# Mutating a minibinder against D-tyrosyl-tRNA(Tyr) deacylase

The target is Bifidobacterium D-tyrosyl-tRNA(Tyr) deacylase, an enzyme that removes D-amino acids from mischarged tRNAs. The site consists of β-strands and their neighboring loops.

Target sequence: MRVLMQRVREAAVSVLNELNGIDPTFEQRYMGPGLVLTVEAEPGDDEREAGRMAHRILTMRCFDGPNGRLSASIQDIDGEIMSIPQPLTGVERPATGRPRLTSRDTDADHALIMWIRLNEALRSGGIPVYEGRYGAHMQIGMVADGPMHLTLASDRRAQ

Starting binder, 82 residues: MKLKPMHKIVHKESQKFLEKYKDKDYAEEKVELNVVVDGEPYIVTLIFHKKPDYLVVEAVETKPDGTKKAYNFIESLPPKHN

Structure prediction before any mutation:
Amino acid sequence: MRVLMQRVREAAVSVLNELNGIDPTFEQRYMGPGLVLTVEAEPGDDEREAGRMAHRILTMRCFDGPNGRLSASIQDIDGEIMSIPQPLTGVERPATGRPRLTSRDTDADHALIMWIRLNEALRSGGIPVYEGRYGAHMQIGMVADGPMHLTLASDRRAQ
Amino acid sequence: MKLKPMHKIVHKESQKFLEKYKDKDYAEEKVELNVVVDGEPYIVTLIFHKKPDYLVVEAVETKPDGTKKAYNFIESLPPKHN
């Protein structure tokens, strides 16, 4: 599993329809201080890997706190998460009206399940998680905090 | 400026940029705007970065007193056919 993590003061997500207009059936999701995650599933990801990735995200000291710079986790600041699924990176031409994903994980059902498992694990850490829409075209806006950008990747050597 | 008005500005300018570069997989352009939002004037600088499957927009607002606020936007792009 690969996650692009971006520290933000605020963020919002909207869904775009086929005409590049804002889809009114998806209420814009807004968050205050916290993290925007862009989540890419990988072949071989499982629920244990989603749990480990969630733990890394929840406990990472990437916020300023009373003890100085980069001394607080998202849990310490009562922050929020916006979780954006890959594939932002494109959709293959539909042969039967079904979109195909171009992410590293070519199994779309597996990719969706891993994204859901990550979000569940993050929420069980007491953090609100605002989801984008899987397979949708989205506009994501954010006010950077810092900035701070970090790519987290699964350690495949560990058991 | 609040994030919602900035979303609208970026979306409108993104549509113009994407139409201008519809036949290119990669493109970059800088645009500067003078806008008034809720009675307050801003200078908004947008830097567009087109990729084959998404658009990144870096946005900076500048107030009359010189203070700045930075935004980042990402839009999914429809896949190319043919």
């Amino acid at each position: 599993m690969r996650v692009l993590m971006q520290r933000v003061r605020e963020a919002a997500v909207s869904v775009l329809n086929e005409l590049n207009g804002i889809d009114p059936t998806f209420e814009q999701r807004y968050m205050g201080p916290g993290l925007v995650l862009t989540v890419e599933a990988e072949p071989g990801d499982d629920e244990r890997e989603a749990g480990r990735m969630a733990h890394r995200i929840l406990t990472m000291r990437c916020f300023d706190g009373p003890n100085g710079r980069l001394s607080a986790s998202i849990q310490d600041i009562d922050g929020e998460i916006m979780s954006i699924p890959q594939p932002l990176t494109g959709v293959e031409r539909p042969a039967t009206g079904r979109p195909r994903l171009t992410s590293r994980d070519t199994d779309a059902d597996h990719a969706l399940i891993m994204w859901i498992r990550l979000n569940e694990a993050l929420r069980s850490g007491g953090i609100p998680v605002y989801e984008g829409r899987y397979g949708a075209h989205m506009q994501i806006g954010m006010v950077a905090d810092g900035p701070m950008h970090l790519t987290l990747a699964s350690d495949r050597r560990a058991q | 400026m609040k994030l919602k008005p900035m979303h609208k500005i970026v979306h409108k300018e993104s549509q113009k940029f994407l139409e201008k570069y519809k036949d290119k997989d990669y493109a970059e352009e800088k645009v500067e705007l003078n806008v008034v939002v809720d009675g307050e004037p801003y200078i908004v600088t947008l830097i567009f970065h087109k990729k084959p499957d998404y658009l990144v927009v870096e946005a900076v607002e500048t107030k009359p007193d010189g203070t700045k606020k930075a935004y980042n936007f990402i839009e999914s792009l429809p896949p190319k056919h043919n």

At the start, the binder's strand 4 pairs with a target strand, making backbone hydrogen bonds from N72, I74 and S76 to target M142, I140 and M138. Helix 1 rests L3 and H7 around target A12, and binder K69 forms a salt bridge with target E10. All structures and binding outcomes here are computed predictions, not measurements.

## 1. L3I and I74L

For L3I with I74L, predicted binding is lower than for the starting design. Binder L3 originally lies against target E10, A11, A12, Y30 and G141, while I74 belongs to the paired strand. The candidate has no reliable placement, so contacts cannot show which mutation is responsible. Both are dropped.

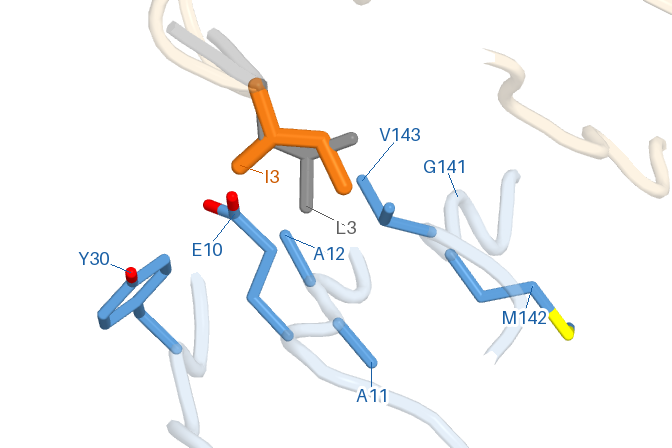
L3I near target E10, A12 and Y30, with the old side chain gray, the new one orange and target residues blue. Here and below, any dashes link polar atoms that lie close in one sampled model; the text goes by what most predictions agree on, which may be fewer bonds.

## 2. N72R and H81Q

Under N72R and H81Q, the interface is expected to weaken. Binder N72 pairs with target M142, whereas the binder's loop residue H81 has no lasting contact. The bound arrangement becomes uncertain, leaving the cause open, and the starting design stays.

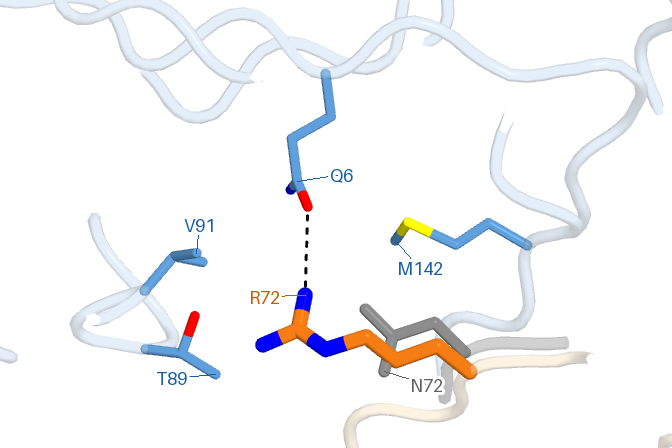
N72R beside target Q6, T89, V91 and M142.

## 3. K69R

Grafting K69R onto the starting design loosens its predicted grip. On strand 4, K69 reaches target E10 and V143. Arginine keeps the positive charge, so its bulkier tip may fit poorly, but there is no dependable complex to confirm this. Lysine stays.

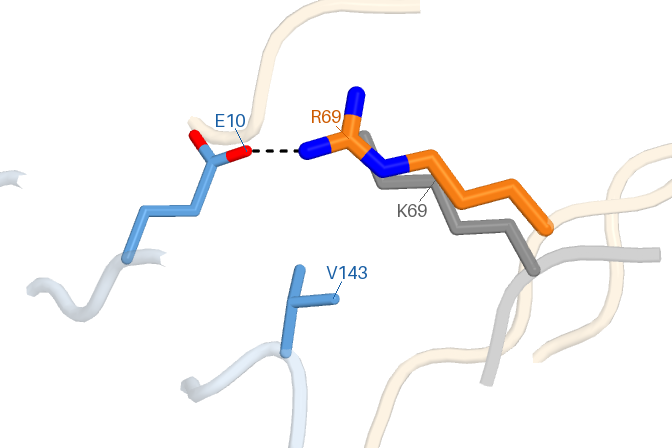
K69R beside target E10 and V143.

## 4. L3I and K8E

L3I with K8E greatly strengthens predicted binding. In helix 1, I3 trades contact with target Y30 for M142 and adds a backbone hydrogen bond to target E10. Binder K4 now leans on target Y30, and binder H7 hydrogen-bonds to target S14 and Y30, suggesting a better-seated helix.

Position 8 makes no persistent contact before or after, but neither mutation is tested alone, so the credit belongs to the pair. Both carry forward.

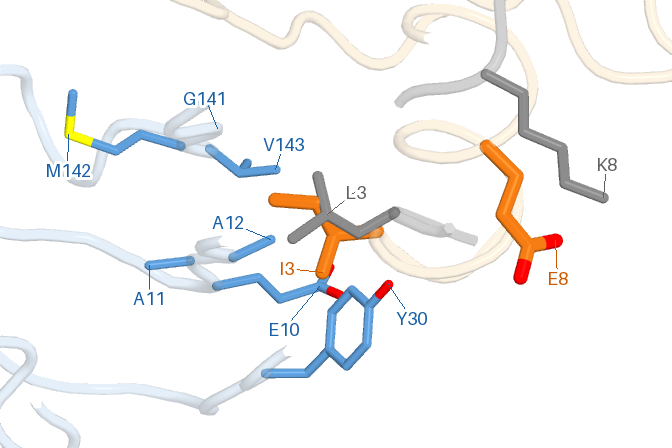
L3I and K8E, with target E10, A12, Y30 and M142.

## 5. P79V

For P79V, predicted binding is steady relative to the best design so far. This loop proline only grazes target H137, and valine finds no stable partner, so the position seems to contribute little. The mutation is not kept.

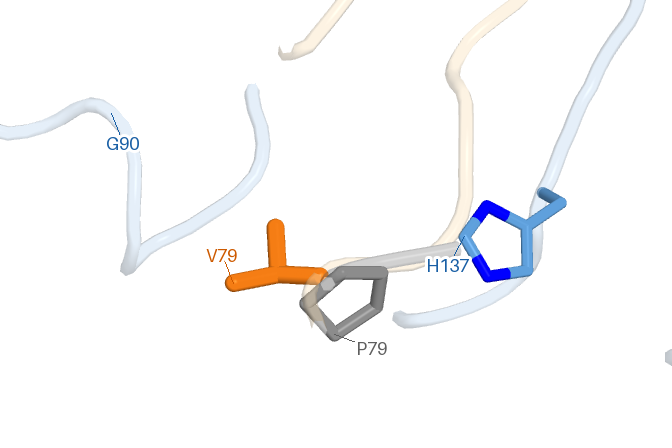
P79V near target G90 and H137.

## 6. K4S and S76K

Under K4S and S76K, the modelled interface becomes much weaker. Binder position 4 exchanges packing on target Y30 for a hydrogen bond to Q28, and binder H7 loses its bonds to target S14 and Y30. On strand 4, K76 bonds to target H137 but forfeits serine's bonds to the target M138 backbone. Disruption of either helix or strand could explain the loss, and both mutations are dropped.

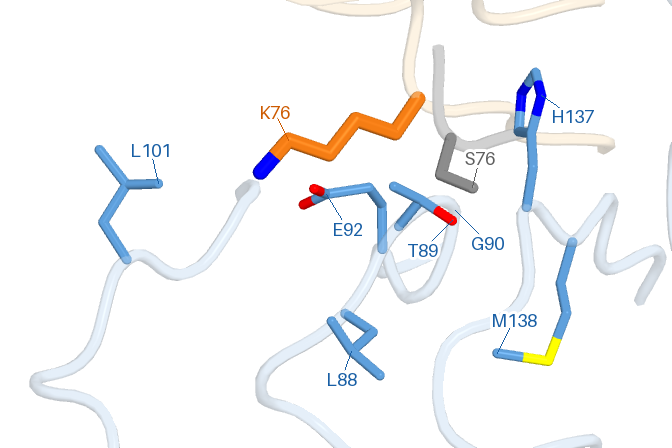
S76K near target E92, H137 and M138.

## 7. H7M and K69Q

Adding H7M and K69Q to the best design so far leaves its predicted grip about the same. Binder M7 packs against target A12, V13 and Q139 without histidine's side-chain hydrogen bonds. Binder Q69 still touches target V143 but loses the salt bridge. Those polar contacts appear dispensable in this combination, which is not kept.

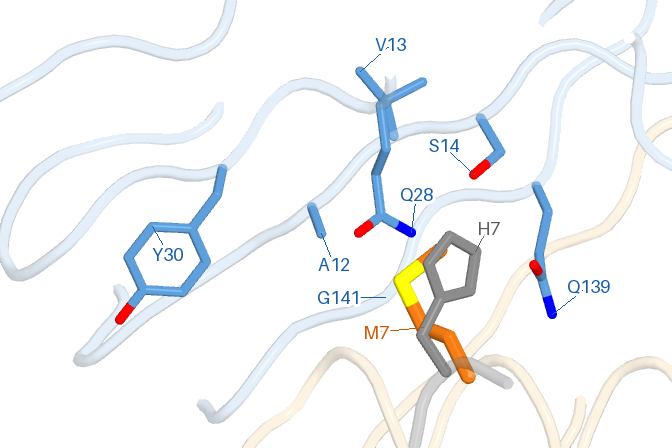
H7M among target A12, V13, S14 and Q139.

## 8. D53Q and P78H

D53Q with P78H strengthens predicted binding. Both lie in binder loops. Where P78 touches only target H137, H78 also reaches target L16, N17, E18 and N20, hydrogen-bonding to the backbone of the first two. Binder position 53 goes from brushing target V91 and L101 to no regular contact. Histidine's reach is a plausible cause, though removing the aspartate's charge may also matter. Both carry forward.

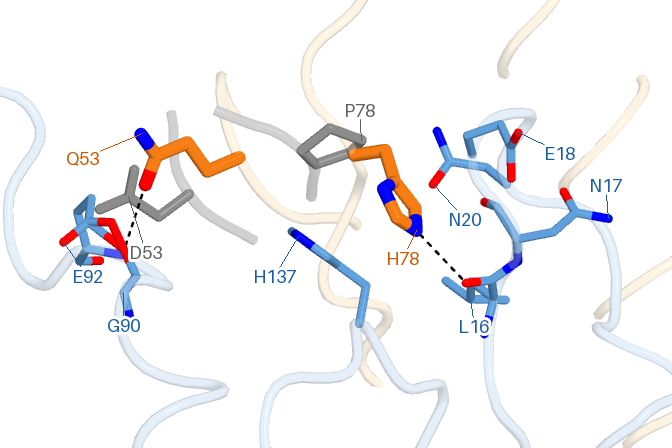
P78H and D53Q, with target L16, N17, E18, N20 and H137.

## 9. E75I

For E75I, predicted binding is higher. This strand 4 position gives up a hydrogen bond to target Q139 but still packs against it, and binder H7 adds contact with target V13 and a backbone bond to Q139. Isoleucine favors strands and carries no charge to strip of water, which may outweigh the lost bond. E75I carries forward.

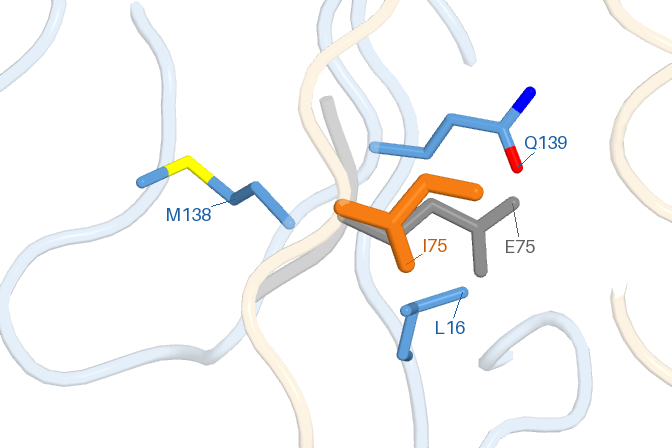
E75I beside target L16, M138 and Q139.

## 10. I75Y and H78L

Under I75Y and H78L, the interface is predicted to become much weaker. Binder Y75 gains contact with target L16 and a hydrogen bond to Q139, but binder L78 releases the target loop from L16 to N20, retaining only H137. Tyrosine may be too bulky, or leucine may suit these polar surroundings poorly. This candidate cannot separate the two, and neither is kept.

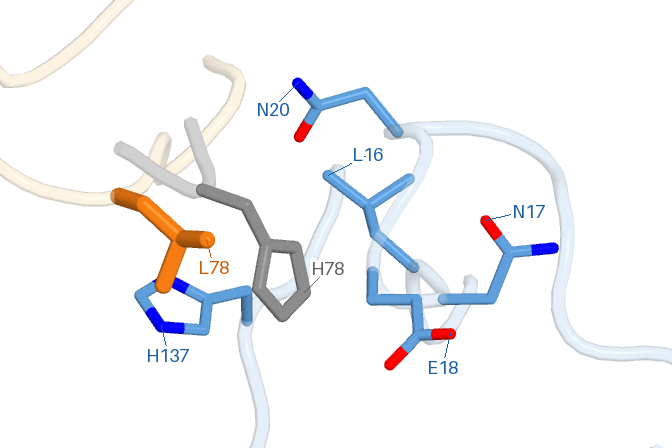
H78L near target L16, N17, E18 and H137.

## 11. H78N

Placing H78N in the best design so far leaves its computed grip essentially unchanged. Asparagine also retains only target H137, while binder S76 gains a hydrogen bond to the target M138 backbone. Losing histidine's loop contacts therefore seems insufficient to explain candidate 10. H78 stays.

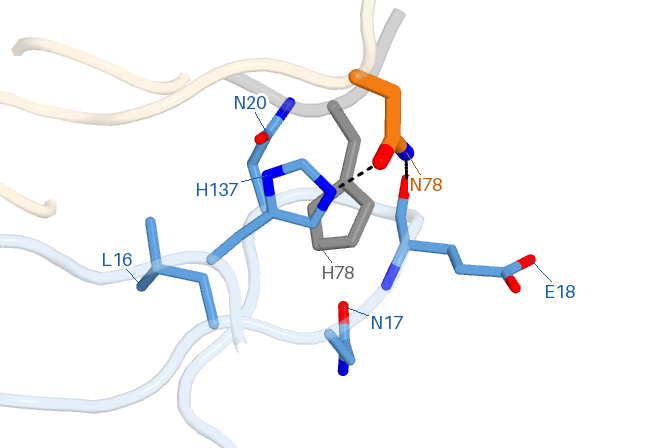
H78N near target L16, N17, N20 and H137.

## 12. S76N and L77S

S76N with L77S leaves predicted binding about unchanged. Unlike lysine in candidate 6, N76 preserves the backbone pairing with target M138, and it adds hydrogen bonds to target A136, H137 and M138. In the adjoining binder loop, S77 loses a backbone bond to target H137. The effects may cancel, and neither mutation is kept.

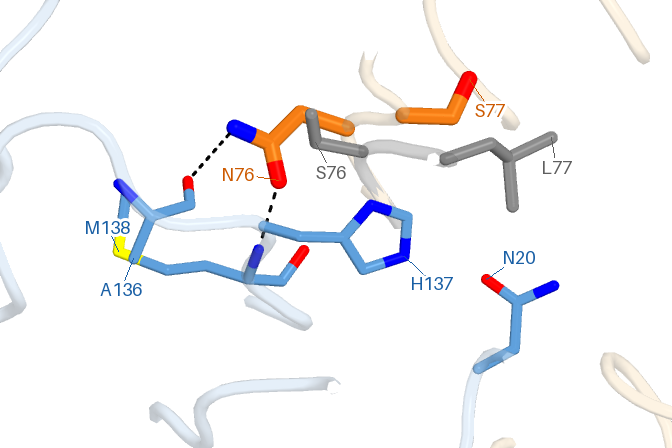
S76N and L77S beside target A136, H137 and M138.

## 13. K4Y and L77T

For K4Y with L77T, computed binding holds steady. Binder Y4 rests on target Y30 as lysine does, and binder T77 keeps the backbone bond to target H137 while adding contact with N20. The existing contacts survive, consistent with the flat result. Neither mutation carries forward.

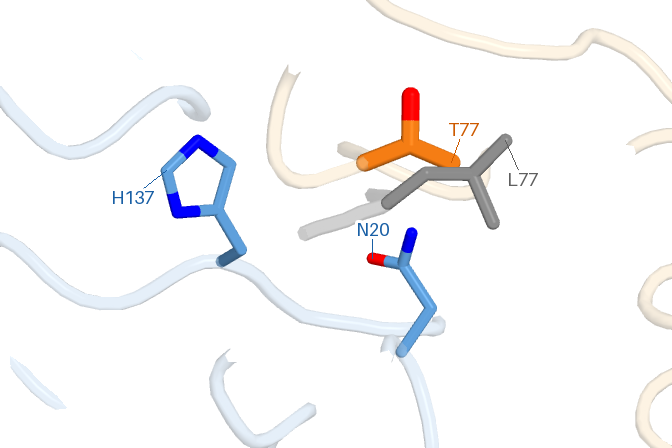
L77T near target N20 and H137.

## 14. H7I

Under H7I, the modelled interface becomes far weaker. Binder H7 engages target A12, V13, S14, Y30 and Q139, whereas isoleucine reaches only A12. Since methionine is tolerated in candidate 7, lost polarity alone is an unlikely cause. Isoleucine's short, β-branched shape probably cannot span this patch. H7 stays.

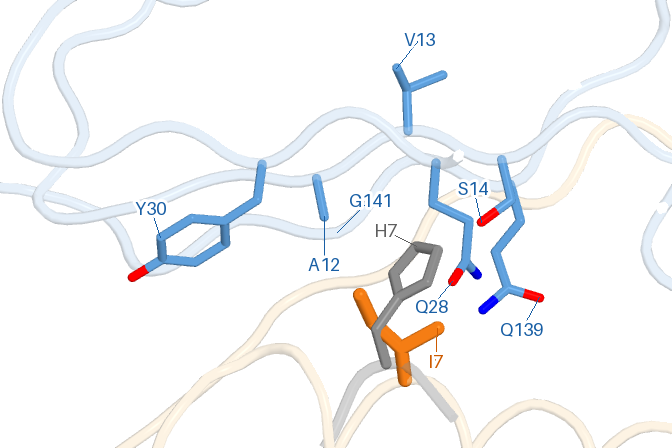
H7I among target A12, S14, Y30 and Q139.

## 15. K2S and H7N

Grafting K2S and H7N onto the best design so far leaves its expected grip much the same. Binder N7 keeps contact with target A12 and Y30 and hydrogen-bonds to target S14, Q28 and Q139, apparently filling histidine's role. Binder position 2, in a loop, only skims target E10 either way. Neither mutation is kept.

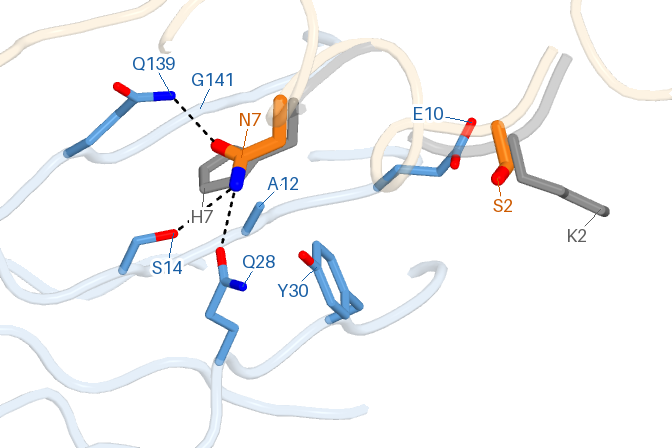
H7N and K2S, with target E10, S14, Q28 and Q139.

## 16. K2R

K2R leaves predicted binding effectively unchanged. Like lysine, arginine makes only glancing contact with target E10, suggesting that this position is too peripheral to exploit the opposite charge. K2 stays.

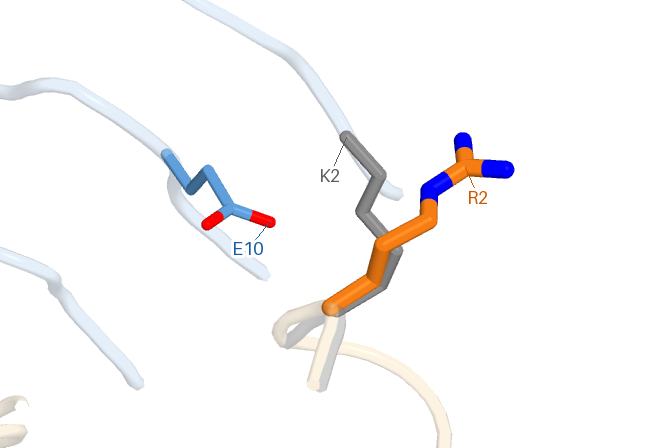
K2R near target E10.

## 17. H78T

For H78T, modelled binding is steady. Threonine gives up the target loop around L16 but hydrogen-bonds to target H137, and binder S76 adds a bond to the target M138 backbone. As with asparagine, local hydrogen bonding may compensate for shorter reach. H78 stays.

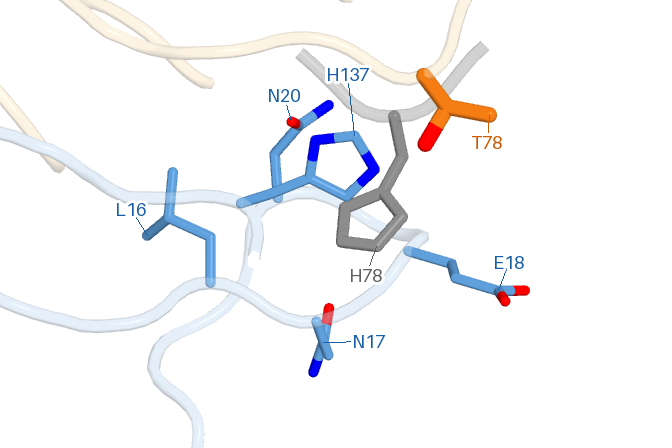
H78T near target L16, N17, N20 and H137.

## The resulting design

Candidate 9 is the best overall. It carries L3I, K8E, D53Q, E75I and P78H, and is predicted to bind far better than the start, with a confidently modelled interface.

Final sequence: MKIKPMHEIVHKESQKFLEKYKDKDYAEEKVELNVVVDGEPYIVTLIFHKKPQYLVVEAVETKPDGTKKAYNFIISLHPKHN

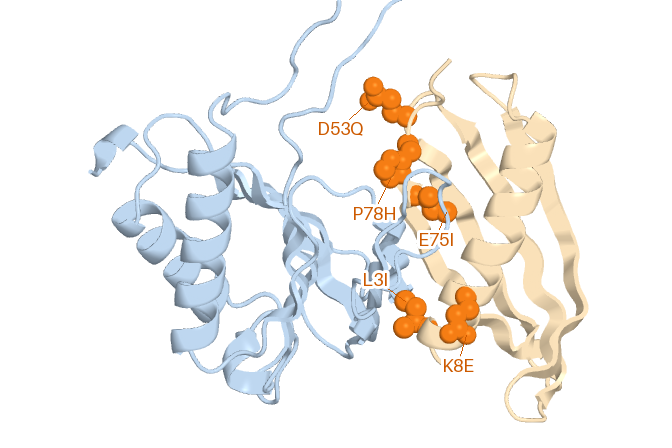
The final complex, with the target pale blue, the binder pale orange and side chains that differ from the start as orange spheres.

## What this target wants

The predictions favor a binder strand whose positions 72, 74 and 76 pair with the backbone of target M142, I140 and M138. Along it, they prefer isoleucine to glutamate at 75 and accept a small polar residue at 76. Beyond the strand, histidine, asparagine and threonine serve about equally at 78, beside target H137.

On the binder helix, the favored arrangement has isoleucine at 3 against target E10 through A12, tested together with glutamate at 8. Position 4 suits a side chain that can lie on target Y30, such as lysine or tyrosine. Position 7 needs to reach target Q139 as well as A12, as histidine, asparagine and methionine do.

The predictions argue against isoleucine at binder position 7 and arginine at 69. They also disfavor K4S with S76K, I75Y with H78L, L3I with I74L, and N72R with H81Q, although the responsible mutation in each pair remains unresolved.